The target is a GIY-YIG domain-containing protein from Selenomonadaceae.

Target sequence: MNYAYLLACADDSLYAGWTNDLRRRLAAHNDGTGSKYTRARRPVKFVYAEAFSTKEEAQKREYEIKKMRRSERLSLVRAGERRADMAALLSHINTEDAEQRRILNDGKESHADGRRVQ

Starting nanobody, numbered sequentially rather than by an antibody scheme: EVQLVESGGGVVQPGGSLRLSCAASGFTLSDNIMYWYRQAAGIERELIARITRRGRPAYVDSVKGRFTISRDNSENTMYLQMNSLRAEDTGLYYCAKLRLGPGLTHISIIWGQGTLVTVSS

The two are predicted to dock like this:
């Protein structure tokens, strides 16, 4: 399955992209290897996605979204909140990524402190 | 068997408050990301809030600051406190959990039956 998506960035900007793997793509953006734009604006999270059978369809839709004004992109985000399965999937992926990053940061803090918390 | 049962809906005036409950059975609520959805007449269900396994809430903008999601793990029950209710909040309210297939290839939602909230003067 292929996806055209929108990310909300830390500065409230909306970044458009495409992927065949939502989990891996979000992790790449938030670890700084996703794009120059999002690296500077971390953390990011999914706020919209559309599913397509082919890569070509997802890329075409990404191109269309990139041409939209901010108000049009916000309208997609609102409409996406009414697509129950996709909204739940994106919320699940965002939550997993945020929790994974929290675990890594807590591990760094514990290690840097030199003590383990049971 | 996995079940979700909503309760606490009713009729209130604008500005009023309601507290919805979602009783879960057949699974441990705190092992799951849990969701609240609502559905106005003639519109598809919309996600409005979620609570993570660690208890961290998130909300859509239209309810942020007015609604609070919480849970009581000892009662295996989730709540939605709704304050400053508006006419546009009228609808059926559902709690939900996500069921994922391997590799995210099959996505489905387990729904409760819904509880009706009517905000009218």
């Amino acid at each position: 399955m292929n996806y055209a998506y929108l990310l909300a960035c830390a500065d409230d900007s909306l970044y458009a992209g495409w992927t065949n793997d939502l989990r891996r793509r979000l992790a790449a953006h938030n670890d700084g290897t996703g794009s120059k734009y999002t690296r500077a604006r971390r953390p990011v999270k999914f706020v919209y996605a559309e599913a397509f059978s082919t890569k070509e369809e997802a890329q075409k839709r990404e191109y269309e979204i990139k041409k939209m004004r901010r108000s049009e992109r916000l309208s997609l985000v609102r409409a996406g909140e009414r697509r129950a399965d996709m909204a739940a999937l994106l919320s699940h992926i965002n939550t997993e990524d945020a929790e994974q990053r929290r675990i890594l940061n807590d591990g760094k803090e514990s290690h840097a402190d030199g003590r383990r918390v049971q | 068997e996995v079940q979700l049962v909503e309760s606490g809906g009713g009729v209130v005036q604008p500005g009023g408050s309601l507290r919805l409950s979602c009783a879960a059975s057949g699974f441990t609520l705190s092992d799951n990301i849990m969701y609240w959805y609502r559905q106005a007449a003639g519109i598809e269900r919309e996600l409005i809030a979620r609570i993570t396994r660690r208890g961290r809430p998130a909300y859509v903008d239209s309810v942020k600051g007015r609604f609070t999601i919480s849970r009581d793990n000892s009662e295996n029950t989730m709540y939605l406190q709704m304050n400053s209710l508006r006419a546009e909040d009228t609808g059926l309210y559902y709690c939900a959990k996500l069921r994922l297939g391997p590799g995210l290839t099959h996505i489905s939602i387990i729904w409760g039956q819904g509880t009706l909230v009517t905000v009218s003067s």

Every structure and binding outcome here is a prediction, with no measurement behind it.

Trial 1 changes the binder's Arg56 to Glu in CDR2 and Ile109 to Asn in CDR3. The variant is predicted to be a far worse binder than the starting design. Arg56 forms a salt bridge with target Glu99, while Ile109 rests against target Ala84 and Asp85. The variant cannot be placed reliably, so its contacts are unknown. Putting an acid beside an acid and making a packing side chain polar could both contribute.

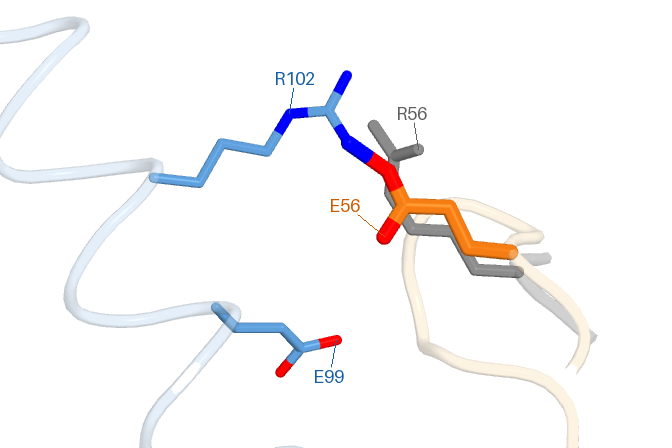
Arg56 to Glu beside target Glu99 and Arg102, with the old side chain gray, the new one orange and target residues blue. Throughout, dashed lines are the polar contacts of just the one model drawn; the text follows the consensus of the predictions, so the two can differ.

Trial 2 takes binder Arg56 to Trp and, in CDR3, Leu100 to Tyr. Predicted affinity worsens. Tryptophan cannot replace the salt bridge to target Glu99, and tyrosine may be too large where leucine lies against target His92. With no dependable model of this complex, I cannot separate the two effects.

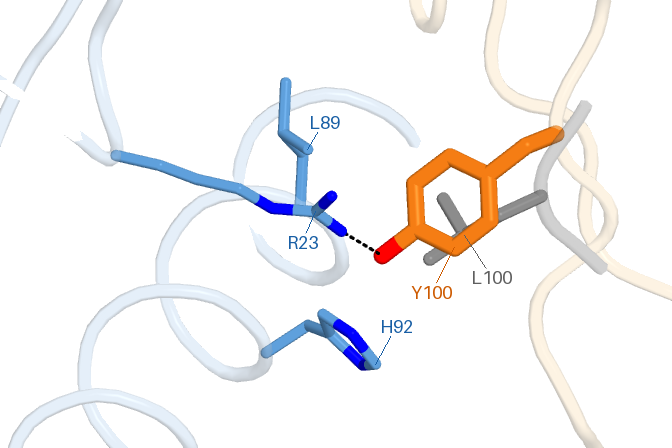
Leu100 to Tyr, with target Arg23, Leu89 and His92.

Trial 3 makes a single edit to the binder, Ile109 to Leu. Against the starting design, it wins on predicted affinity and becomes the running best. Isoleucine touches target Ala84 and Asp85, whereas leucine covers Ala84 and Ala88, a helical turn apart. Moving the branch point outward probably fits the side chain better over these small alanines, even though binder Leu104 loses contact with target Ile93.

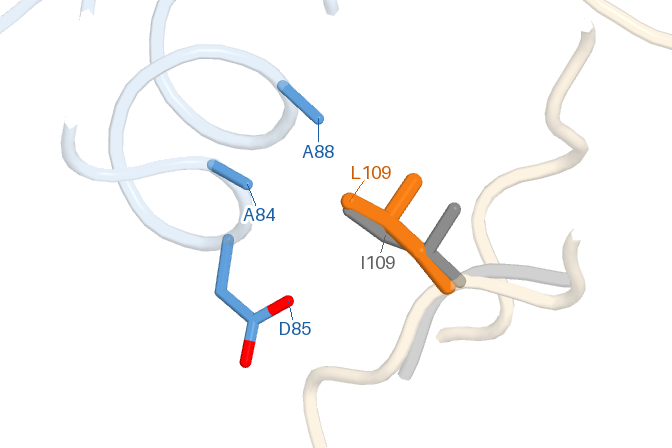
Ile109 to Leu, with target Ala84, Asp85 and Ala88.

Trial 4 checks binder Thr52 to Lys, in CDR2, with Leu109 to His. In silico, this looks like a large downgrade. Thr52 sits against target Thr95, and Leu109 against the pair of target alanines. No trustworthy pose emerges, but a long charged chain may crowd the first site, and a polar ring may be a poor partner for methyl groups at the second.

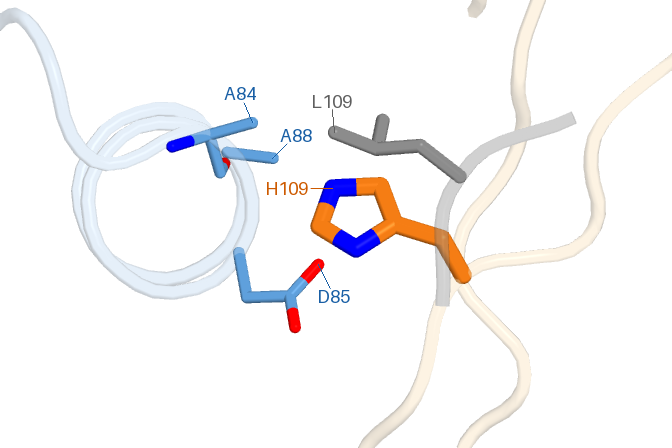
Leu109 to His, with target Ala84, Asp85 and Ala88.

Trial 5 evaluates Leu104 to Tyr and Ile107 to Phe, both in the binder's CDR3. The computed call is favorable, and both are carried forward. Where Leu104 touches only target Leu89, tyrosine also reaches Arg23, His92 and Ile93, and hydrogen bonds to His92. Phe107 keeps the contacts with target Asp85 and Leu89 and adds Met86. Elsewhere, binder Arg53 gains a salt bridge to target Glu96. The rings seem to cover a partly hydrophobic surface that the smaller side chains leave open.

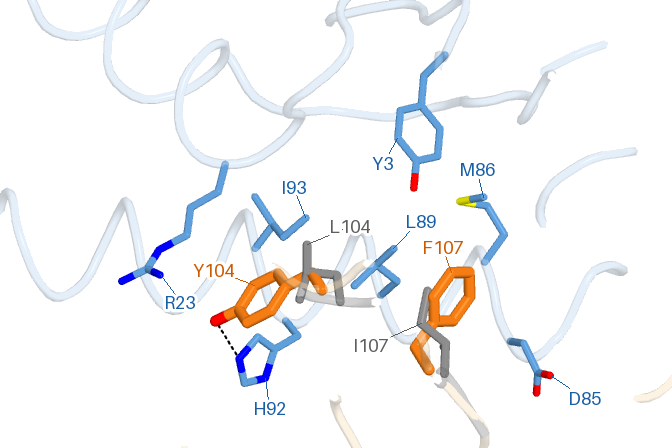
Leu104 to Tyr and Ile107 to Phe, with target residues including Arg23, Asp85, Met86, Leu89, His92 and Ile93.

Trial 6 changes binder Ile33 to Lys in CDR1 and Arg50 to Ser in CDR2. The variant is predicted to bind about as well as the running best, and is not kept. Ile33's packing against target His92 and Thr95 gives way to lysine hydrogen bonds with Ser91 and Thr95. Ser50 loses arginine's hydrogen bond to target Thr95 and only grazes Ser91. Target Glu96 also trades binder Arg53 for Tyr104, so gains and losses plausibly cancel.

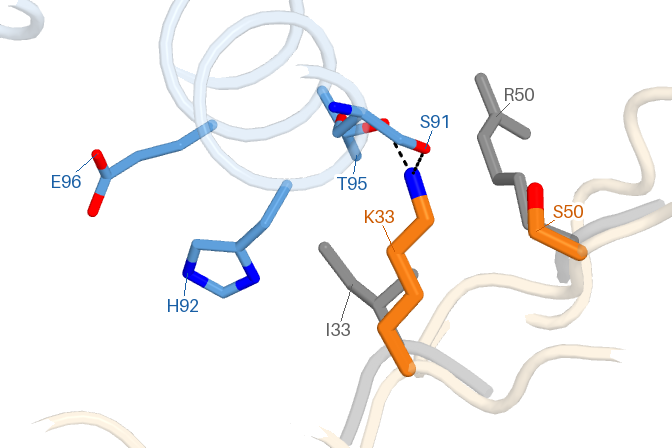
Ile33 to Lys and Arg50 to Ser, with target Ser91, His92, Thr95 and Glu96.

Trial 7 takes Ser108 to Lys and Leu109 to Ile in the binder's CDR3. Modelled affinity falls. Ser108 just brushes target Asp85, and lysine finds no lasting partner. Ile109 touches target Ala84, Asp85 and Ala88, as leucine now does, but binder Tyr35 stops packing against target Ala88 and binder Phe107 leaves target Met86. Given trial 3, I suspect the return to isoleucine, whose shape may unsettle its neighbors.

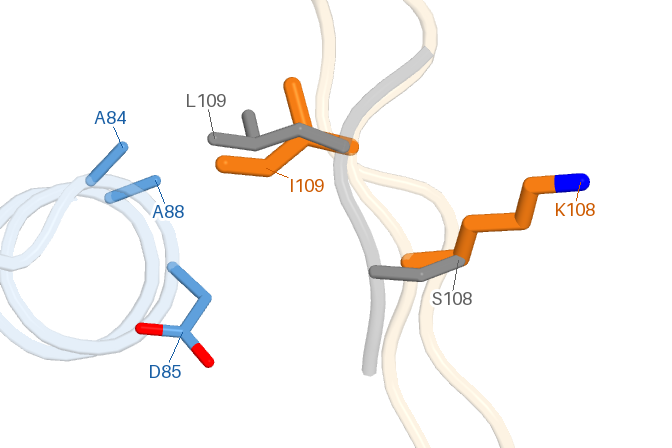
Leu109 to Ile and Ser108 to Lys, with target Ala84, Asp85 and Ala88.

Trial 8 pairs binder Tyr35 to Asp in CDR1 with Arg53 to His in CDR2. Against the running best, the variant loses on predicted affinity. Tyr35 lies against target Ala88 and Ser91 and hydrogen bonds to the target backbone, while aspartate makes no stable contact. His53 scarcely reaches target Glu96, so that salt bridge goes. Binder Tyr37 and Thr52 lose contacts too, and new hydrogen bonds from binder Arg50 to target Ser91 apparently do not compensate.

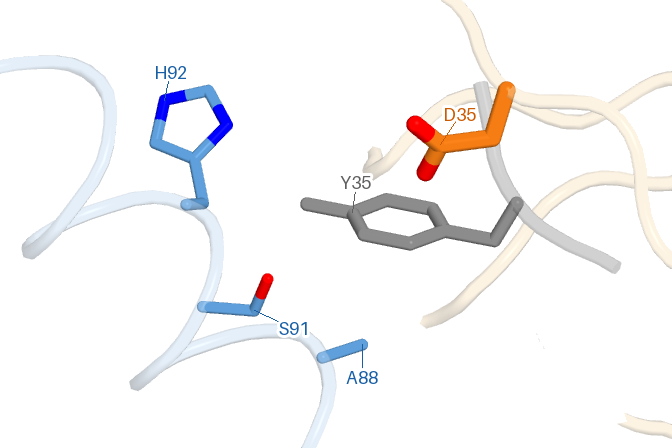
Tyr35 to Asp, with target Ala88, Ser91 and His92.

Trial 9 checks binder Tyr104 to Gly with Leu109 to Phe. By computation, it looks like a severe downgrade. Glycine removes the ring spanning target Arg23, Leu89, His92 and Ile93, and may loosen the loop. Phenylalanine may be too bulky where leucine meets target Ala84, Asp85 and Ala88. Both explanations are inferences, since the variant has no reliable pose.

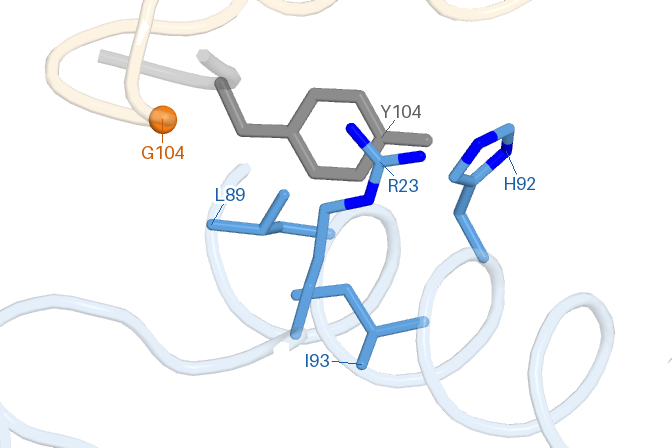
Tyr104 to Gly, with target Arg23, Leu89, His92 and Ile93.

Trial 10 evaluates binder Tyr35 to Phe with Ser108 to Lys. The predicted effect on binding is favorable, and the pair joins the running best. Phe35 gives up the hydrogen bonds to the target backbone but stays against Ala88 and Ser91, suggesting that the ring matters more than the hydroxyl. Lys108, like serine, only skims target Asp85. The gains lie elsewhere: binder Leu109 makes a backbone hydrogen bond to target Asp85, and binder Tyr104 engages target Glu96 as binder Arg53 releases it. Neither edit can take the credit alone.

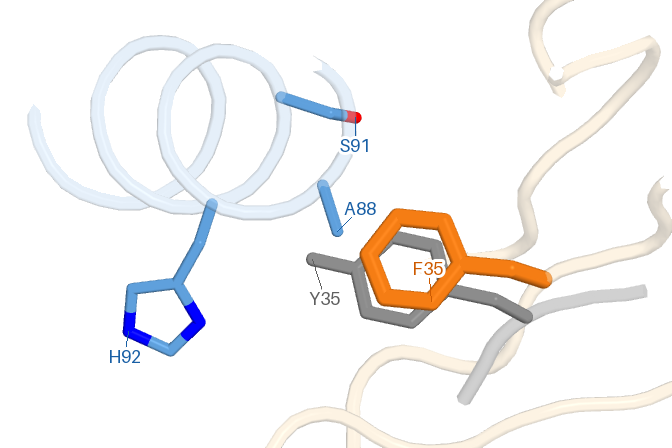
Tyr35 to Phe, with target Ala88, Ser91 and His92.

Trial 11 changes only binder Phe107 to Ile. The variant is expected to be a worse binder than the running best. Of the ring's target partners, Asp85, Met86 and Leu89, isoleucine retains just Leu89. Binder Tyr104 also stops packing against target Glu96, and binder Leu109 loses its backbone hydrogen bond. This isolates the value of Phe107, which seems both to cover its own patch and to seat the surrounding loop.

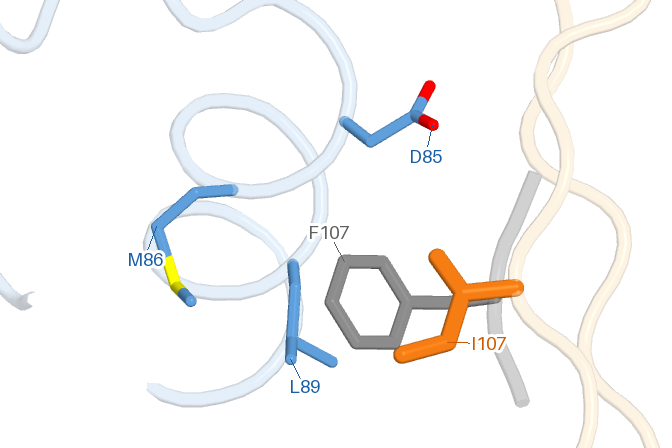
Phe107 to Ile, with target Asp85, Met86 and Leu89.

Trial 12 takes binder Phe107 to Tyr and Leu109 to Glu. Predicted affinity drops sharply. The pose is too uncertain to read, but the old contacts suggest reasons. Glutamate would bring a negative charge to the target's alanine pair, right beside Asp85, and tyrosine would add a hydroxyl near the hydrophobic target residues Met86 and Leu89.

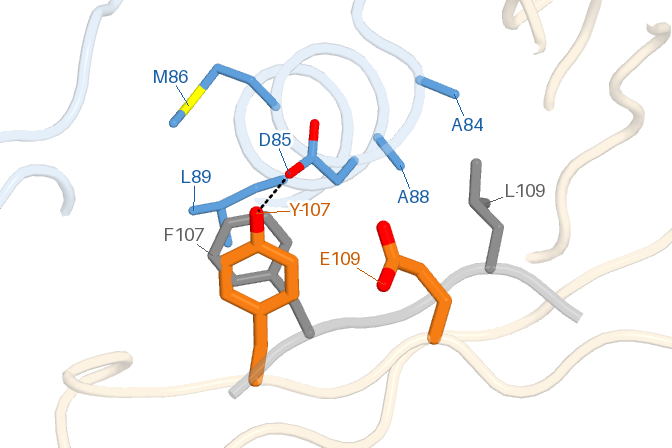
Phe107 to Tyr and Leu109 to Glu, with target Ala84, Asp85, Met86, Ala88 and Leu89.

Trial 13 changes binder Lys108 to Arg. Against the running best, it roughly ties on computed affinity, and lysine stays. Both side chains make only glancing contact with target Asp85. Exchanging one long positive residue for another at such a loosely engaged position probably changes little that the target can feel.

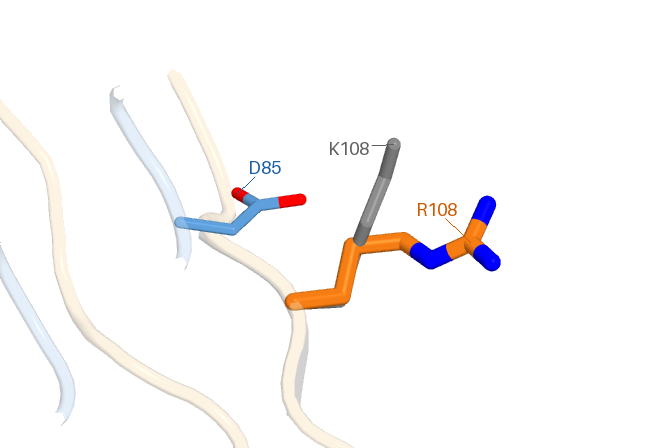
Lys108 to Arg, with target Asp85.

Trial 14 checks binder Ile33 to Leu with Thr52 to Val. In silico, it looks like a downgrade. Both original residues lean on target Thr95; Leu33 holds only target His92, and Val52 hardly reaches Thr95. Binder Arg50 gains some packing, but binder Phe35 and Leu98 lose some, and the salt bridge from binder Arg54 to target Glu99 breaks. Even conservative edits here seem able to shift the wider fit.

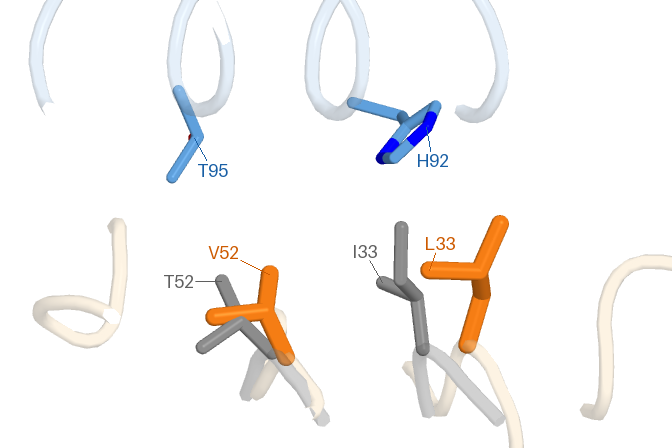
Ile33 to Leu and Thr52 to Val, with target His92 and Thr95 and the old binder laid onto the new pose.

Trial 15 evaluates binder Arg50 to Thr with Phe107 to Ile. The prediction for binding is unfavorable. Threonine loses arginine's hydrogen bond to target Thr95 and merely brushes Ser91. Ile107 again keeps target Leu89 while giving up Asp85 and Met86, and neighboring CDR3 contacts thin out. Since that edit is costly by itself, the result says little about position 50.

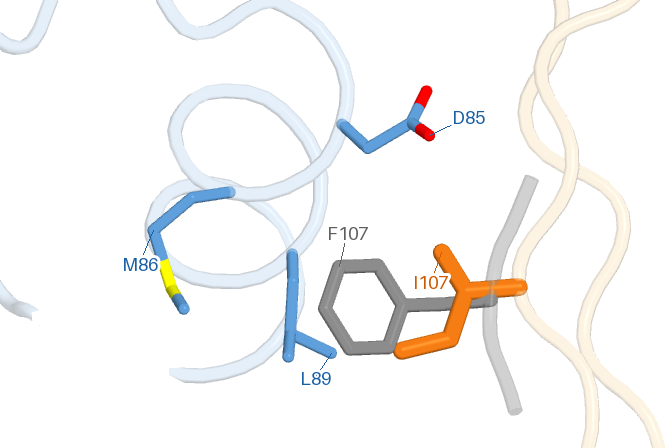
Phe107 to Ile, beside target Asp85, Met86 and Leu89.

Trial 16 changes binder Arg54 to Asp, in CDR2, and Leu100 to His. The variant is modelled as a far worse binder than the running best. Arg54's salt bridge with target Glu99 becomes a close approach of like charges, although aspartate does pair with target Arg102. His100 fails to maintain leucine's contact with target His92, and binder Tyr104 loses its hydrogen bond to that histidine and its packing against target Leu89. Repulsion and poorer packing probably add up.

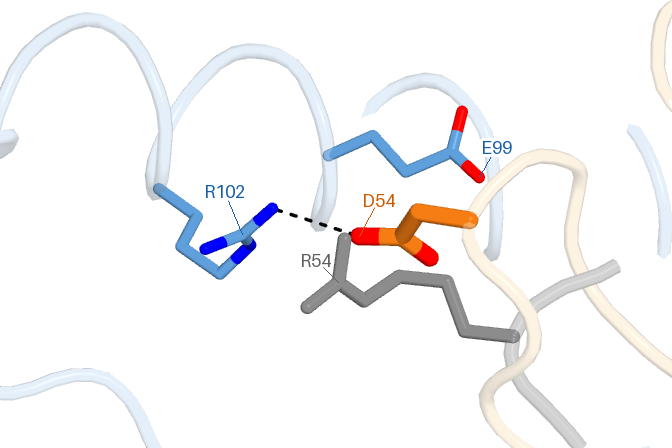
Arg54 to Asp, with target Glu99 and Arg102.

Trial 17 takes binder Phe35 to Lys and Phe107 to Lys. Computed affinity worsens greatly. One ring covers target Ala88 and Ser91, the other target Asp85, Met86 and Leu89. No convincing complex is found for the variant. The likely difficulty is that lysines lack the rings' broad faces and would have to bury charge against a largely uncharged surface.

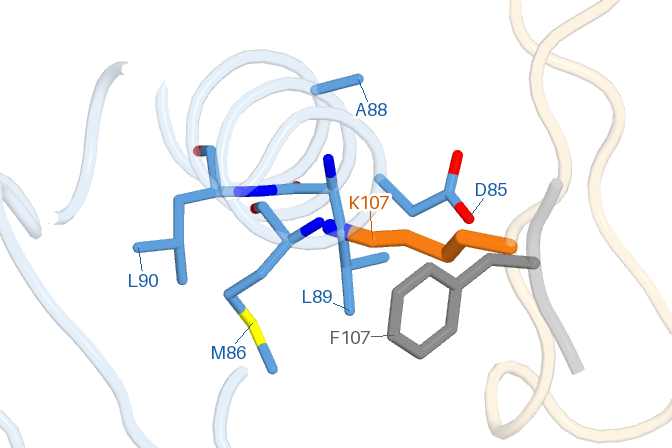
Phe107 to Lys, with the variant laid onto the earlier design's pose beside target Asp85, Met86, Ala88, Leu89 and Leu90.

Trial 18 combines binder Leu100 to Ile with Phe107 to Ile. The variant loses to the running best on predicted affinity. Ile100 preserves the contact with target His92, while Ile107 once more lets go of target Asp85 and Met86. The losses elsewhere match trial 11, so removing the ring may be explanation enough.

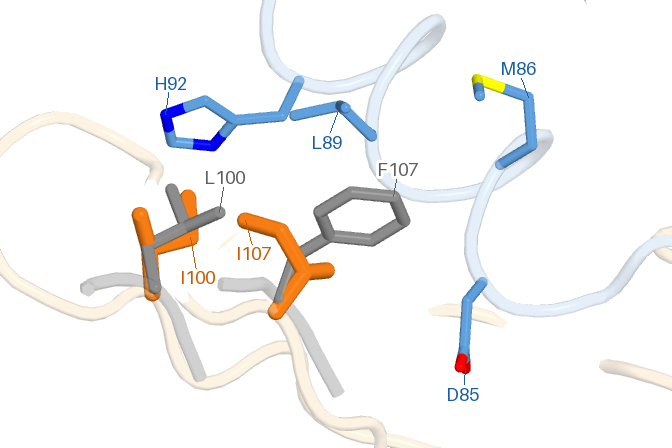
Phe107 to Ile and Leu100 to Ile, with target Asp85, Met86, Leu89 and His92.

Trial 19 checks Thr52 to Ser and Arg56 to Asn in the binder's CDR2. In silico, this looks like an upgrade, and both are kept. Beforehand, Thr52 rests on target Thr95, and Arg56 lies against the like-charged target Arg102 without its original salt bridge. Both new side chains hydrogen bond to target Glu99. Binder Arg53 regains target Glu96 and binder Arg54 reaches target Ile103, though binder Phe35 and Leu47 lose some packing. Less repulsion and better polar pairing are plausible causes, but the edits are not tested apart.

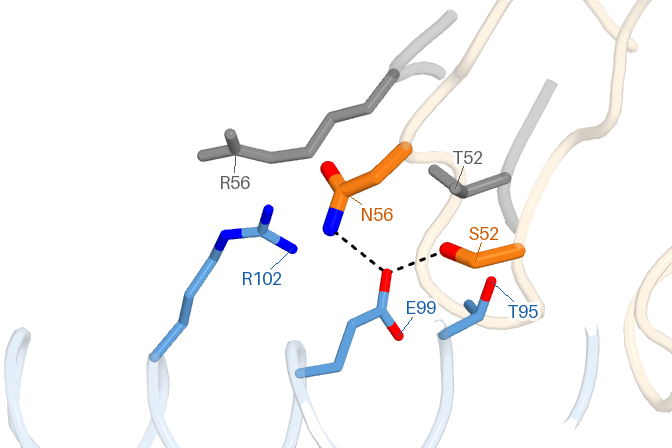
Arg56 to Asn and Thr52 to Ser, with target Thr95, Glu99 and Arg102.

That variant is the overall best, with a confidently modelled interface and far better predicted binding than the start. It carries Tyr35 to Phe, Thr52 to Ser, Arg56 to Asn, Leu104 to Tyr, Ile107 to Phe, Ser108 to Lys and Ile109 to Leu.

Final sequence: EVQLVESGGGVVQPGGSLRLSCAASGFTLSDNIMFWYRQAAGIERELIARISRRGNPAYVDSVKGRFTISRDNSENTMYLQMNSLRAEDTGLYYCAKLRLGPGYTHFKLIWGQGTLVTVSS

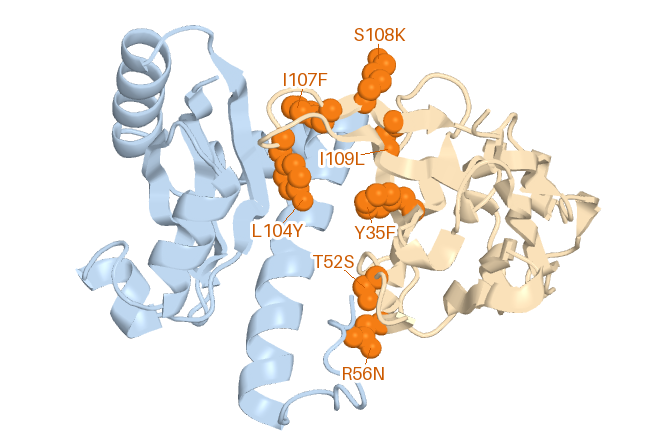
The whole final complex, with the target pale blue, the binder pale orange and side chains that differ from the start as orange spheres.

The predictions favor a binder that lays well-shaped hydrophobic side chains along the target's helical surface from Ala84 to Ile93. The clearest evidence is for leucine at binder position 109, over target Ala84 and Ala88, and phenylalanine at 107, over target Asp85, Met86 and Leu89; each beats isoleucine in a single edit. Paired edits support tyrosine at binder position 104, around target His92, and phenylalanine at 35, against target Ala88. Binder Ile33, Tyr37, Leu98, Leu100 and Trp111 complete the packing. Lysine and arginine serve about equally at binder position 108, where lysine ends up in a salt bridge with target Asp85.

Toward target Thr95, Glu96 and Glu99, the predictions favor a polar CDR2, with small hydrogen-bonding side chains at binder positions 52 and 56 and arginines retained at 50, 53 and 54. They disfavor variants that place an acid near target Glu99 or Asp85, strip the rings from binder positions 35, 104 or 107, or put a polar or bulky residue at 100 or 109. Most of those warnings come from paired edits, so they apply more firmly to the combinations than to any one residue.